# An antibody Fv against a Helicobacter BspA family protein

The surface this antibody covers consists mostly of loops, with a polar stretch beside a hydrophobic patch and a short helix. It belongs to a BspA family leucine-rich repeat surface protein from Helicobacter, and the sequence shown may be a single domain.

Target: MKHKPTNVFELKELVRNEKINLGDIDTSNVGSFGLLFQNSTRKDFSGIETWDTSNVTYMVGTFSGAKHFNQDISS

Starting Fv: VH: QITLKESGPTLVKPTQTLTLTCTFSGFSFSKGPGSISWIRQPPGKALEWLASINSNDKKYNNPSLKSRLTVTKDTSKNQVVLTMTNMDPVDTATYYCARRQITLLAPKYFDVWGQGTLVTVSS VL: DIQMTQSPSSLSTSVGDRVTITCRASQGIEDILAWYQQKPGKAPKLLIYAATSLESGVASRFSGSGSGTDFTFTISSLQPEDVATYFCQQRQTNLFTFGQGTKLEIK

This is the structural model for those sequences.
């Protein structure tokens, strides 16, 4: 059962809920990831690799202050 | 290793419909988001993007040709099919399929191309 | 619709020379631009994306700069294997337009 946000504000609400697996989110209708994970305390970013970002044109600050993101990506 | 290969007729007559198939390996729409595009190049001329299809079945056509173009996919066969109606001698070109990654950190440009197939439109 | 104009259309220079090719967009495209190399009889190969980023496995003598409407592709020291046609390509989300190309030859 996938979530289908249509803007960055709906998407931001979903990703702030750490009980939601990122792989259950259909991002293909979202045009902006601006500040999406800003200051996020999320530790599990699994499933993000499945995101369709073909409509994304703006990504400034997507991971700004995301405490655990850089550690996961580097591995 | 990701590879793409174009197949279909190399000679068509004016007014006929061209059908080309792009078969790819090392990549599957069932395993993640991706995009395949058709791009052509008339002899000695610039590249022209024709159409794209994404793994979620979203389709995009060059506005100048959109009424002539249909792009479809068969996920189980790793194939994308281009259909182009009402062929004319000016449509003589090498036709390429090319892959574009559409995941978060991907550059989102055409990073893998097929070898191309020359289609000649002549009486 | 955004048009891309490349200059020069052809260029002949010597091994070791610095090569500069430009693309101009008919309206602002930020940094959403790529450069491709195409050798005779071959498919294009991506060299530079996002105006300035080098694709994996591409030699460091290739570089790109610019934003908005004016973009530059540079080969810092031309090598014999760099004989090719070079194309810029813009992306407006899911629509794509290529420059007409610059044919690079060695004297």

HC and LC mark the binder's heavy and light chains, each numbered sequentially. All structures and outcomes here are computed, not measured, and real binding may differ. Each candidate is compared with the baseline, the best design so far.

## The light-chain edge

LC Ile32, in CDR-L1, has no consistent contact with the target. Should we expect LC I32N to boost binding?

Result: Yes, a boost is predicted, and this candidate becomes the baseline. LC Asn32 rests against target Thr57 and hydrogen-bonds to its backbone, while LC Arg91 gains a bond to the backbone of target Val56. These additions probably outweigh the contacts lost: HC Pro33 with target Asp52, HC Asn56 with target Ser28, and LC Thr93 with target Thr57.

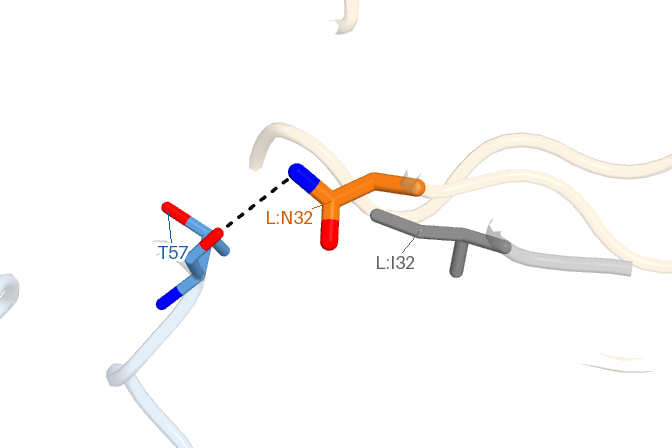
LC I32N beside target Thr57, with the old side chain gray, the new one orange and target residues blue. Throughout, dashed lines are the polar contacts of just the one model drawn; the description keeps to bonds found in a majority of the models.

## The heavy-chain loops

HC Arg100, in CDR-H3, only grazes target Ser54. Is the HC R100S candidate a stronger or weaker binder than the baseline?

Result: Much weaker, by prediction, with no reliable placement on the target. So slight a contact does not explain the loss; arginine may help hold the loop in shape.

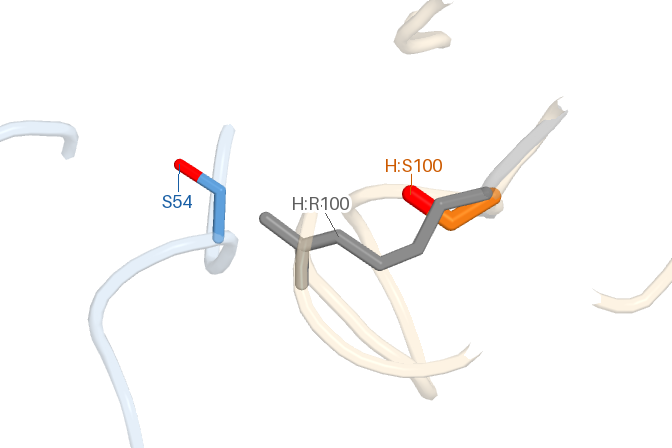
HC R100S overlaid on the baseline pose, near target Ser54.

HC Ile102, in CDR-H3, lies against target Asp52 and Ser54, and its backbone hydrogen-bonds to target Thr53. Can the HC I102N candidate out-bind the baseline?

Result: No, it is predicted to fall far short, and its bound position is uncertain. Isoleucine's branched, nonpolar side chain may brace the backbone pairing in a way asparagine cannot.

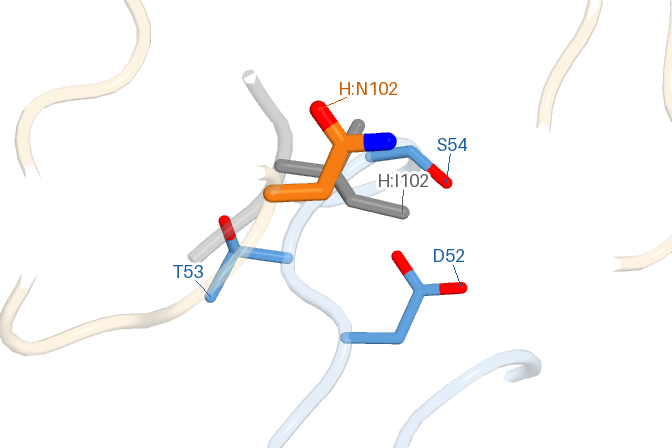
HC I102N with target Asp52, Thr53 and Ser54.

In the baseline, HC Asn54 of CDR-H2 hydrogen-bonds to target Asp52 and Ser54. Does HC N54F favour binding or disfavour it?

Result: It strongly disfavours binding in the model, and no convincing complex emerges. Phenylalanine cannot supply the amide's hydrogen bonds and probably crowds this polar spot.

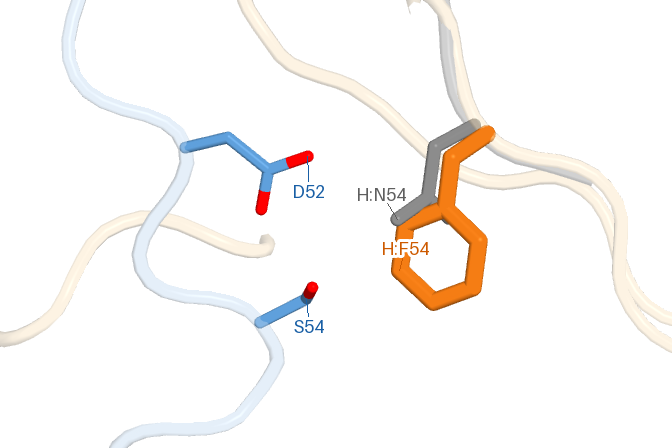
HC N54F overlaid on the baseline pose, near target Asp52 and Ser54.

HC Leu104, in CDR-H3, nestles among target Phe33, Ile48, Thr53, Met59 and Phe63. True or false: the HC L104K candidate would outperform the baseline.

Result: False, it is expected to underperform badly, with no dependable docking. Burying a charge among largely hydrophobic residues is the likely cost.

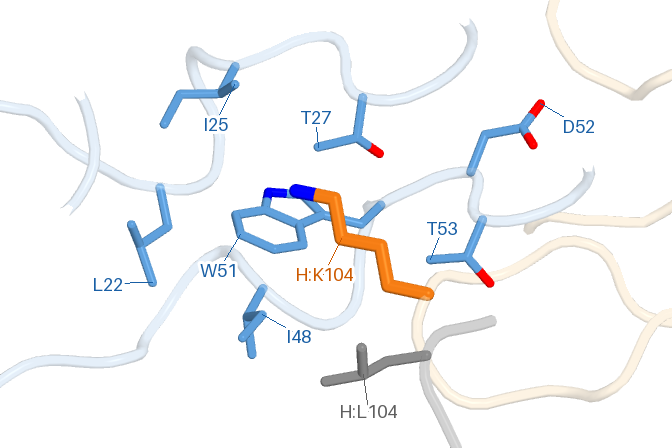
HC L104K overlaid on the baseline pose, with target residues including Ile48, Trp51 and Thr53.

Return to HC Ile102, which touches target Asp52 and Ser54 and pairs with Thr53. Does HC I102Y improve recognition of the target?

Result: No, predicted recognition worsens sharply, leaving the contacts undefined. Since both asparagine and the larger tyrosine fare poorly, the position seems to need a compact hydrophobic shape.

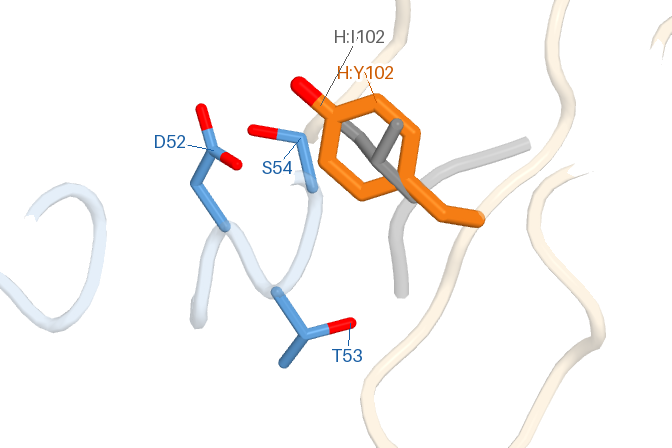
HC I102Y overlaid on the baseline pose, near target Asp52, Thr53 and Ser54.

HC R100W puts a large aromatic ring where arginine brushes target Ser54. Should we expect it to boost binding?

Result: No, expect a steep decline. The model cannot place this candidate with confidence. Bulk alone apparently does not substitute for arginine, whose charge or hydrogen bonding may matter.

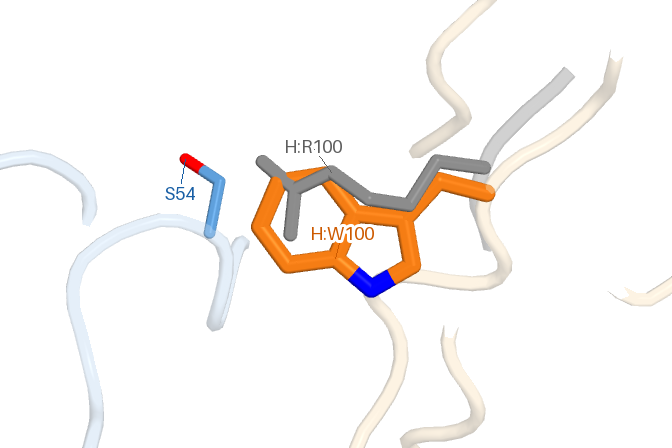
HC R100W beside target Ser54.

HC Lys58, in CDR-H2, hydrogen-bonds to target Asn29 and the backbone of target Ser28. Is the HC K58F candidate a stronger or weaker binder?

Result: Far weaker in the prediction, without a trustworthy bound structure. This target loop probably needs a flexible hydrogen-bond donor, which phenylalanine is not.

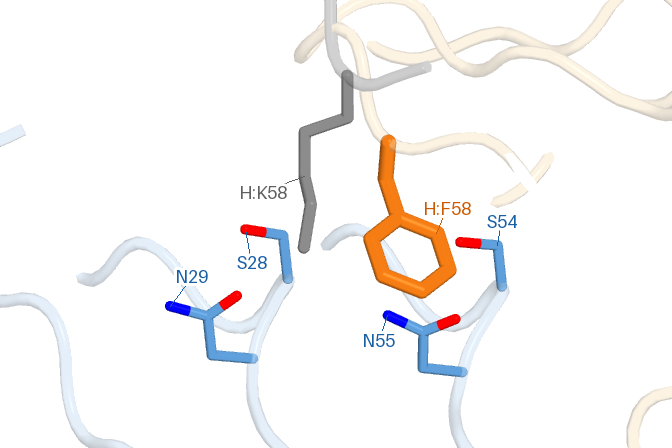
HC K58F with target Ser28, Asn29, Ser54 and Asn55.

HC Asn56, also in CDR-H2, hydrogen-bonds to target Asp52. Can the HC N56K candidate out-bind the baseline?

Result: No, its computed binding falls far short, and no clear arrangement appears. Lysine could in principle pair with aspartate, but it may be too long for a site that fits a short amide.

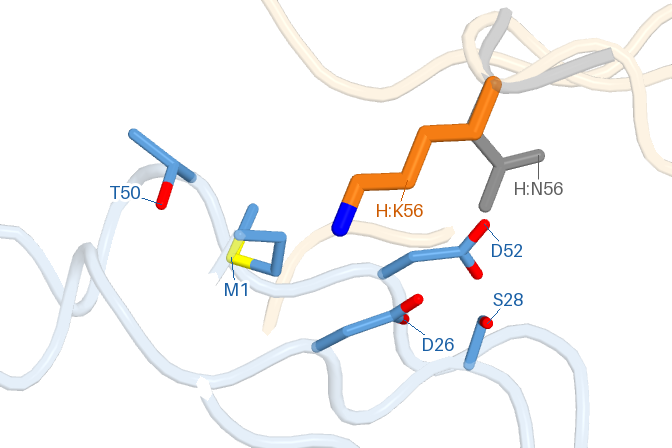
HC N56K with target residues including Asp26, Ser28 and Asp52.

HC R100T trades the arginine skimming target Ser54 for a small, branched side chain. Does this favour binding or disfavour it?

Result: It heavily disfavours predicted binding, and the placement is again unreliable. Serine, tryptophan and threonine all lose, suggesting a structural role for arginine that its target contact does not reveal.

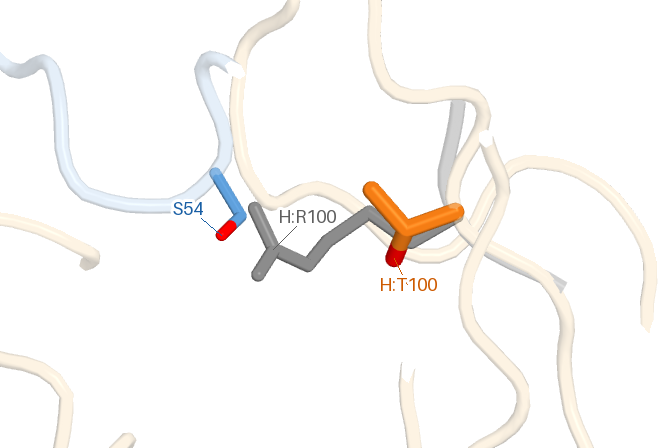
HC R100T overlaid on the baseline pose, near target Ser54.

HC N56D keeps the size of the asparagine bonded to target Asp52 and adds a charge. True or false: this candidate would outperform the baseline.

Result: False, it is predicted to do far worse. HC Asp56 sits close to target Asp52, where the like charges presumably repel. Together with the lysine result, this points to a short, neutral donor.

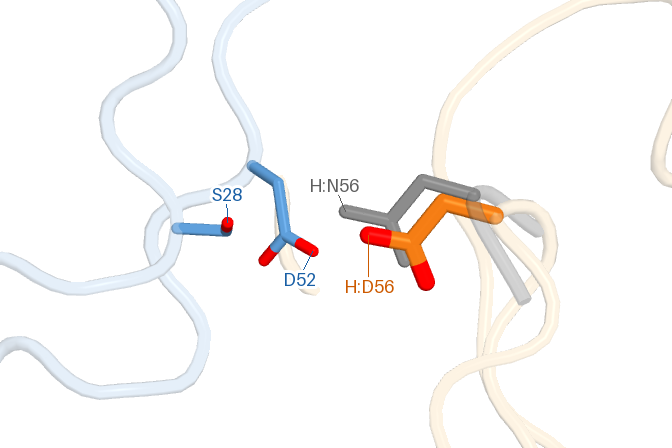
HC N56D with target Ser28 and Asp52.

## Along CDR-H3

In the baseline, HC Leu105 leans on target Ser74. Does HC L105N improve recognition of the target?

Result: No, modelled recognition is much poorer, with no well-defined complex. Leucine may provide nonpolar cover beside the hydrophobic patch, although its contact with serine hardly explains so large an effect.

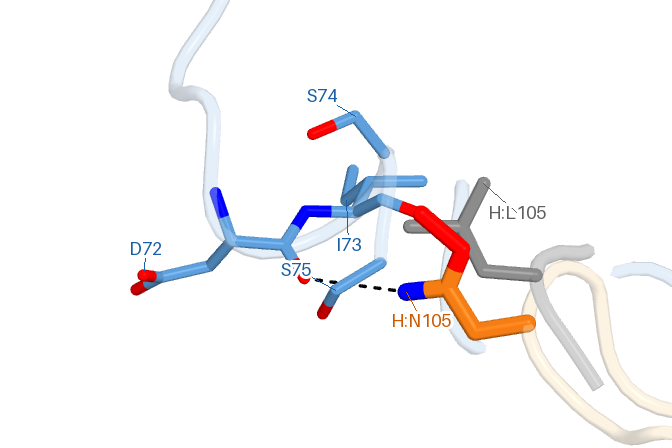
HC L105N with target Asp72, Ile73, Ser74 and Ser75.

HC Thr103 hydrogen-bonds through its backbone to target Thr53. Should we expect HC T103Q to boost binding?

Result: Yes, the model indicates a boost, and the replacement joins LC I32N in the baseline. HC Gln103 makes the same backbone bond, so the contacts do not explain the gain. Glutamine may better suit the loop's conformation.

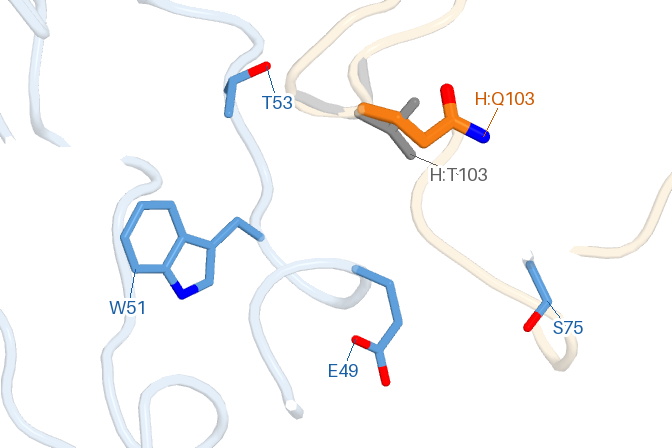
HC T103Q with target Glu49, Trp51, Thr53 and Ser75.

HC Lys108 lies against target Thr53 and hydrogen-bonds to it. Is the HC K108Y candidate a stronger or weaker binder than the baseline?

Result: It is computed to be much weaker, and its contacts cannot be assigned reliably. Tyrosine's rigid ring probably cannot position a donor as the flexible lysine does.

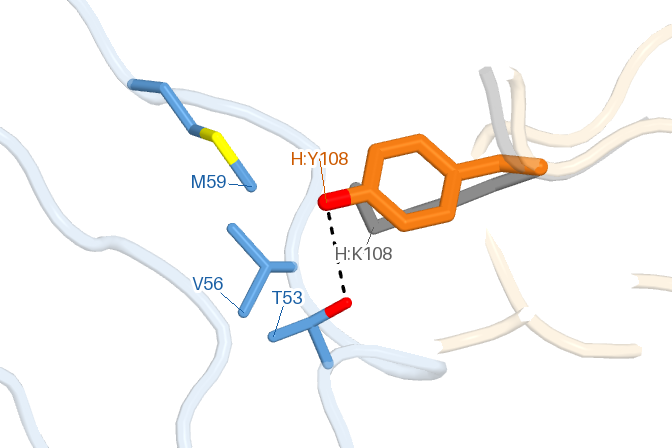
HC K108Y with target Thr53, Val56 and Met59.

## The light-chain loops

LC Asn32 touches target Thr57 and bonds to its backbone. Can the LC N32I candidate, which restores the starting residue, out-bind the baseline?

Result: No, it falls far short in the prediction. Isoleucine makes no lasting contact, and the bonds from LC Arg91 to target Val56 and HC Asn54 to target Asp52 disappear. HC Asn56 regains target Ser28, and LC Thr93 meets target Asn55 and Thr57, apparently without compensating. This supports an anchoring role for LC Asn32.

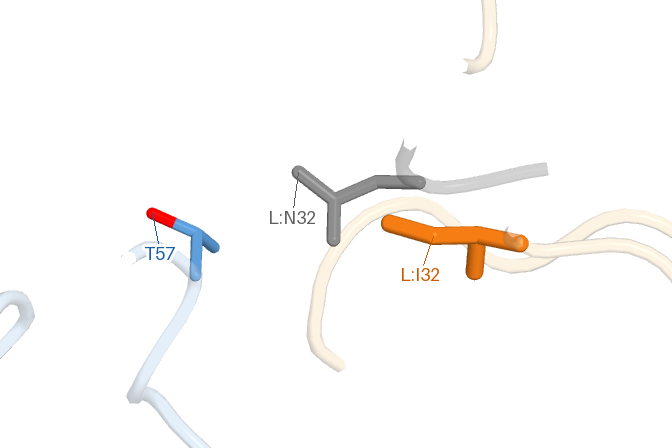
LC N32I beside target Thr57.

LC Gln92, in CDR-L3, makes only glancing contact with target Thr57. Does LC Q92V favour binding or disfavour it?

Result: It greatly disfavours modelled binding. Valine touches Thr57 just as lightly, so the contacts offer no explanation. Glutamine may support the surrounding loop.

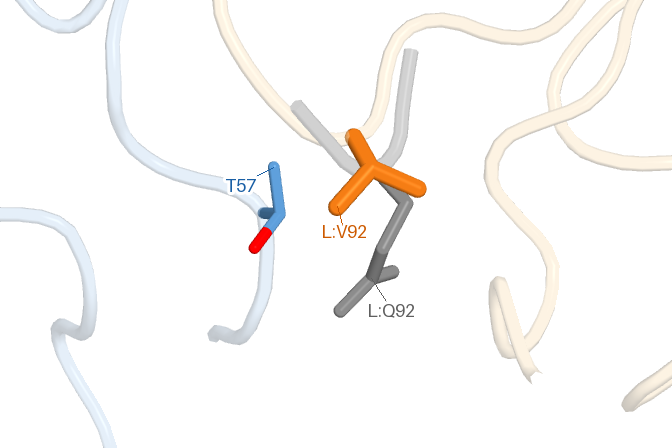
LC Q92V beside target Thr57.

## The hydrophobic patch

HC Leu104 sits against target Phe33, Ile48, Thr53, Met59 and Phe63. True or false: the HC L104I candidate would outperform the baseline.

Result: True, it is predicted to bind better and is carried forward. Isoleucine exchanges contact with target Met59 for Trp51 and keeps the others. Unlike lysine it preserves the nonpolar character, and its branching may fit the patch better than leucine's.

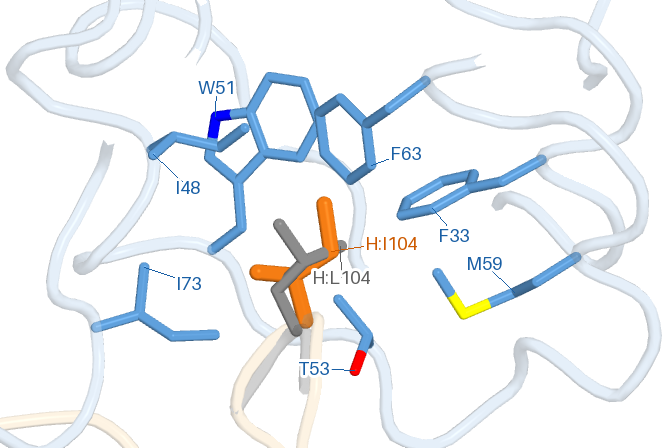
HC L104I with target residues including Phe33, Ile48, Trp51, Met59 and Phe63.

## The whole interface

The best design overall is LC I32N + HC T103Q + HC L104I. It has a confidently modelled interface and is predicted to bind far better than the start.

Final Fv: VH: QITLKESGPTLVKPTQTLTLTCTFSGFSFSKGPGSISWIRQPPGKALEWLASINSNDKKYNNPSLKSRLTVTKDTSKNQVVLTMTNMDPVDTATYYCARRQIQILAPKYFDVWGQGTLVTVSS VL: DIQMTQSPSSLSTSVGDRVTITCRASQGIEDNLAWYQQKPGKAPKLLIYAATSLESGVASRFSGSGSGTDFTFTISSLQPEDVATYFCQQRQTNLFTFGQGTKLEIK

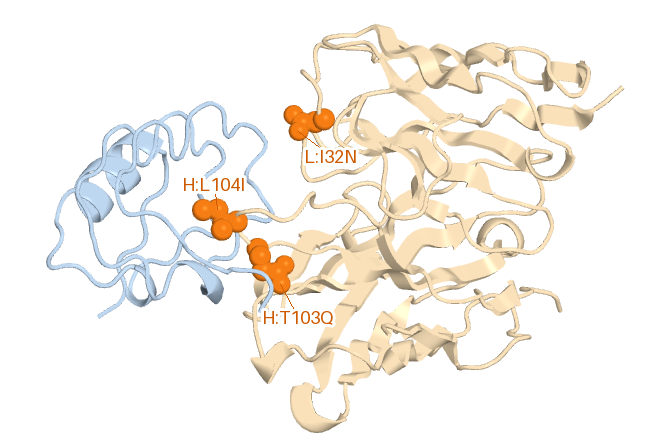
The final complex, with the target pale blue, the binder pale orange and side chains that differ from the start as orange spheres.

The predictions favour a CDR-H3 that pairs its backbone with target Thr53 and carries aliphatic side chains: isoleucine at HC 102, isoleucine at HC 104 in the hydrophobic patch, and leucine at HC 105.

Around this core, they favour hydrogen-bonding side chains of suitable reach. Short amides serve at HC Asn54 and Asn56 for target Asp52, and at LC Asn32 for the backbone of target Thr57. Flexible donors serve at HC Lys58 for target Ser28 and Asn29, and at HC Lys108 for target Thr53. HC Arg100, HC Gln103 and LC Gln92 are also preferred, for reasons the contacts leave open.

The predictions argue against charge in the hydrophobic patch, aspartate or lysine at HC 56, aromatic rings in place of the polar contacts, and asparagine in place of the aliphatic residues of CDR-H3. They also caution against assuming that a residue with little target contact is free to change.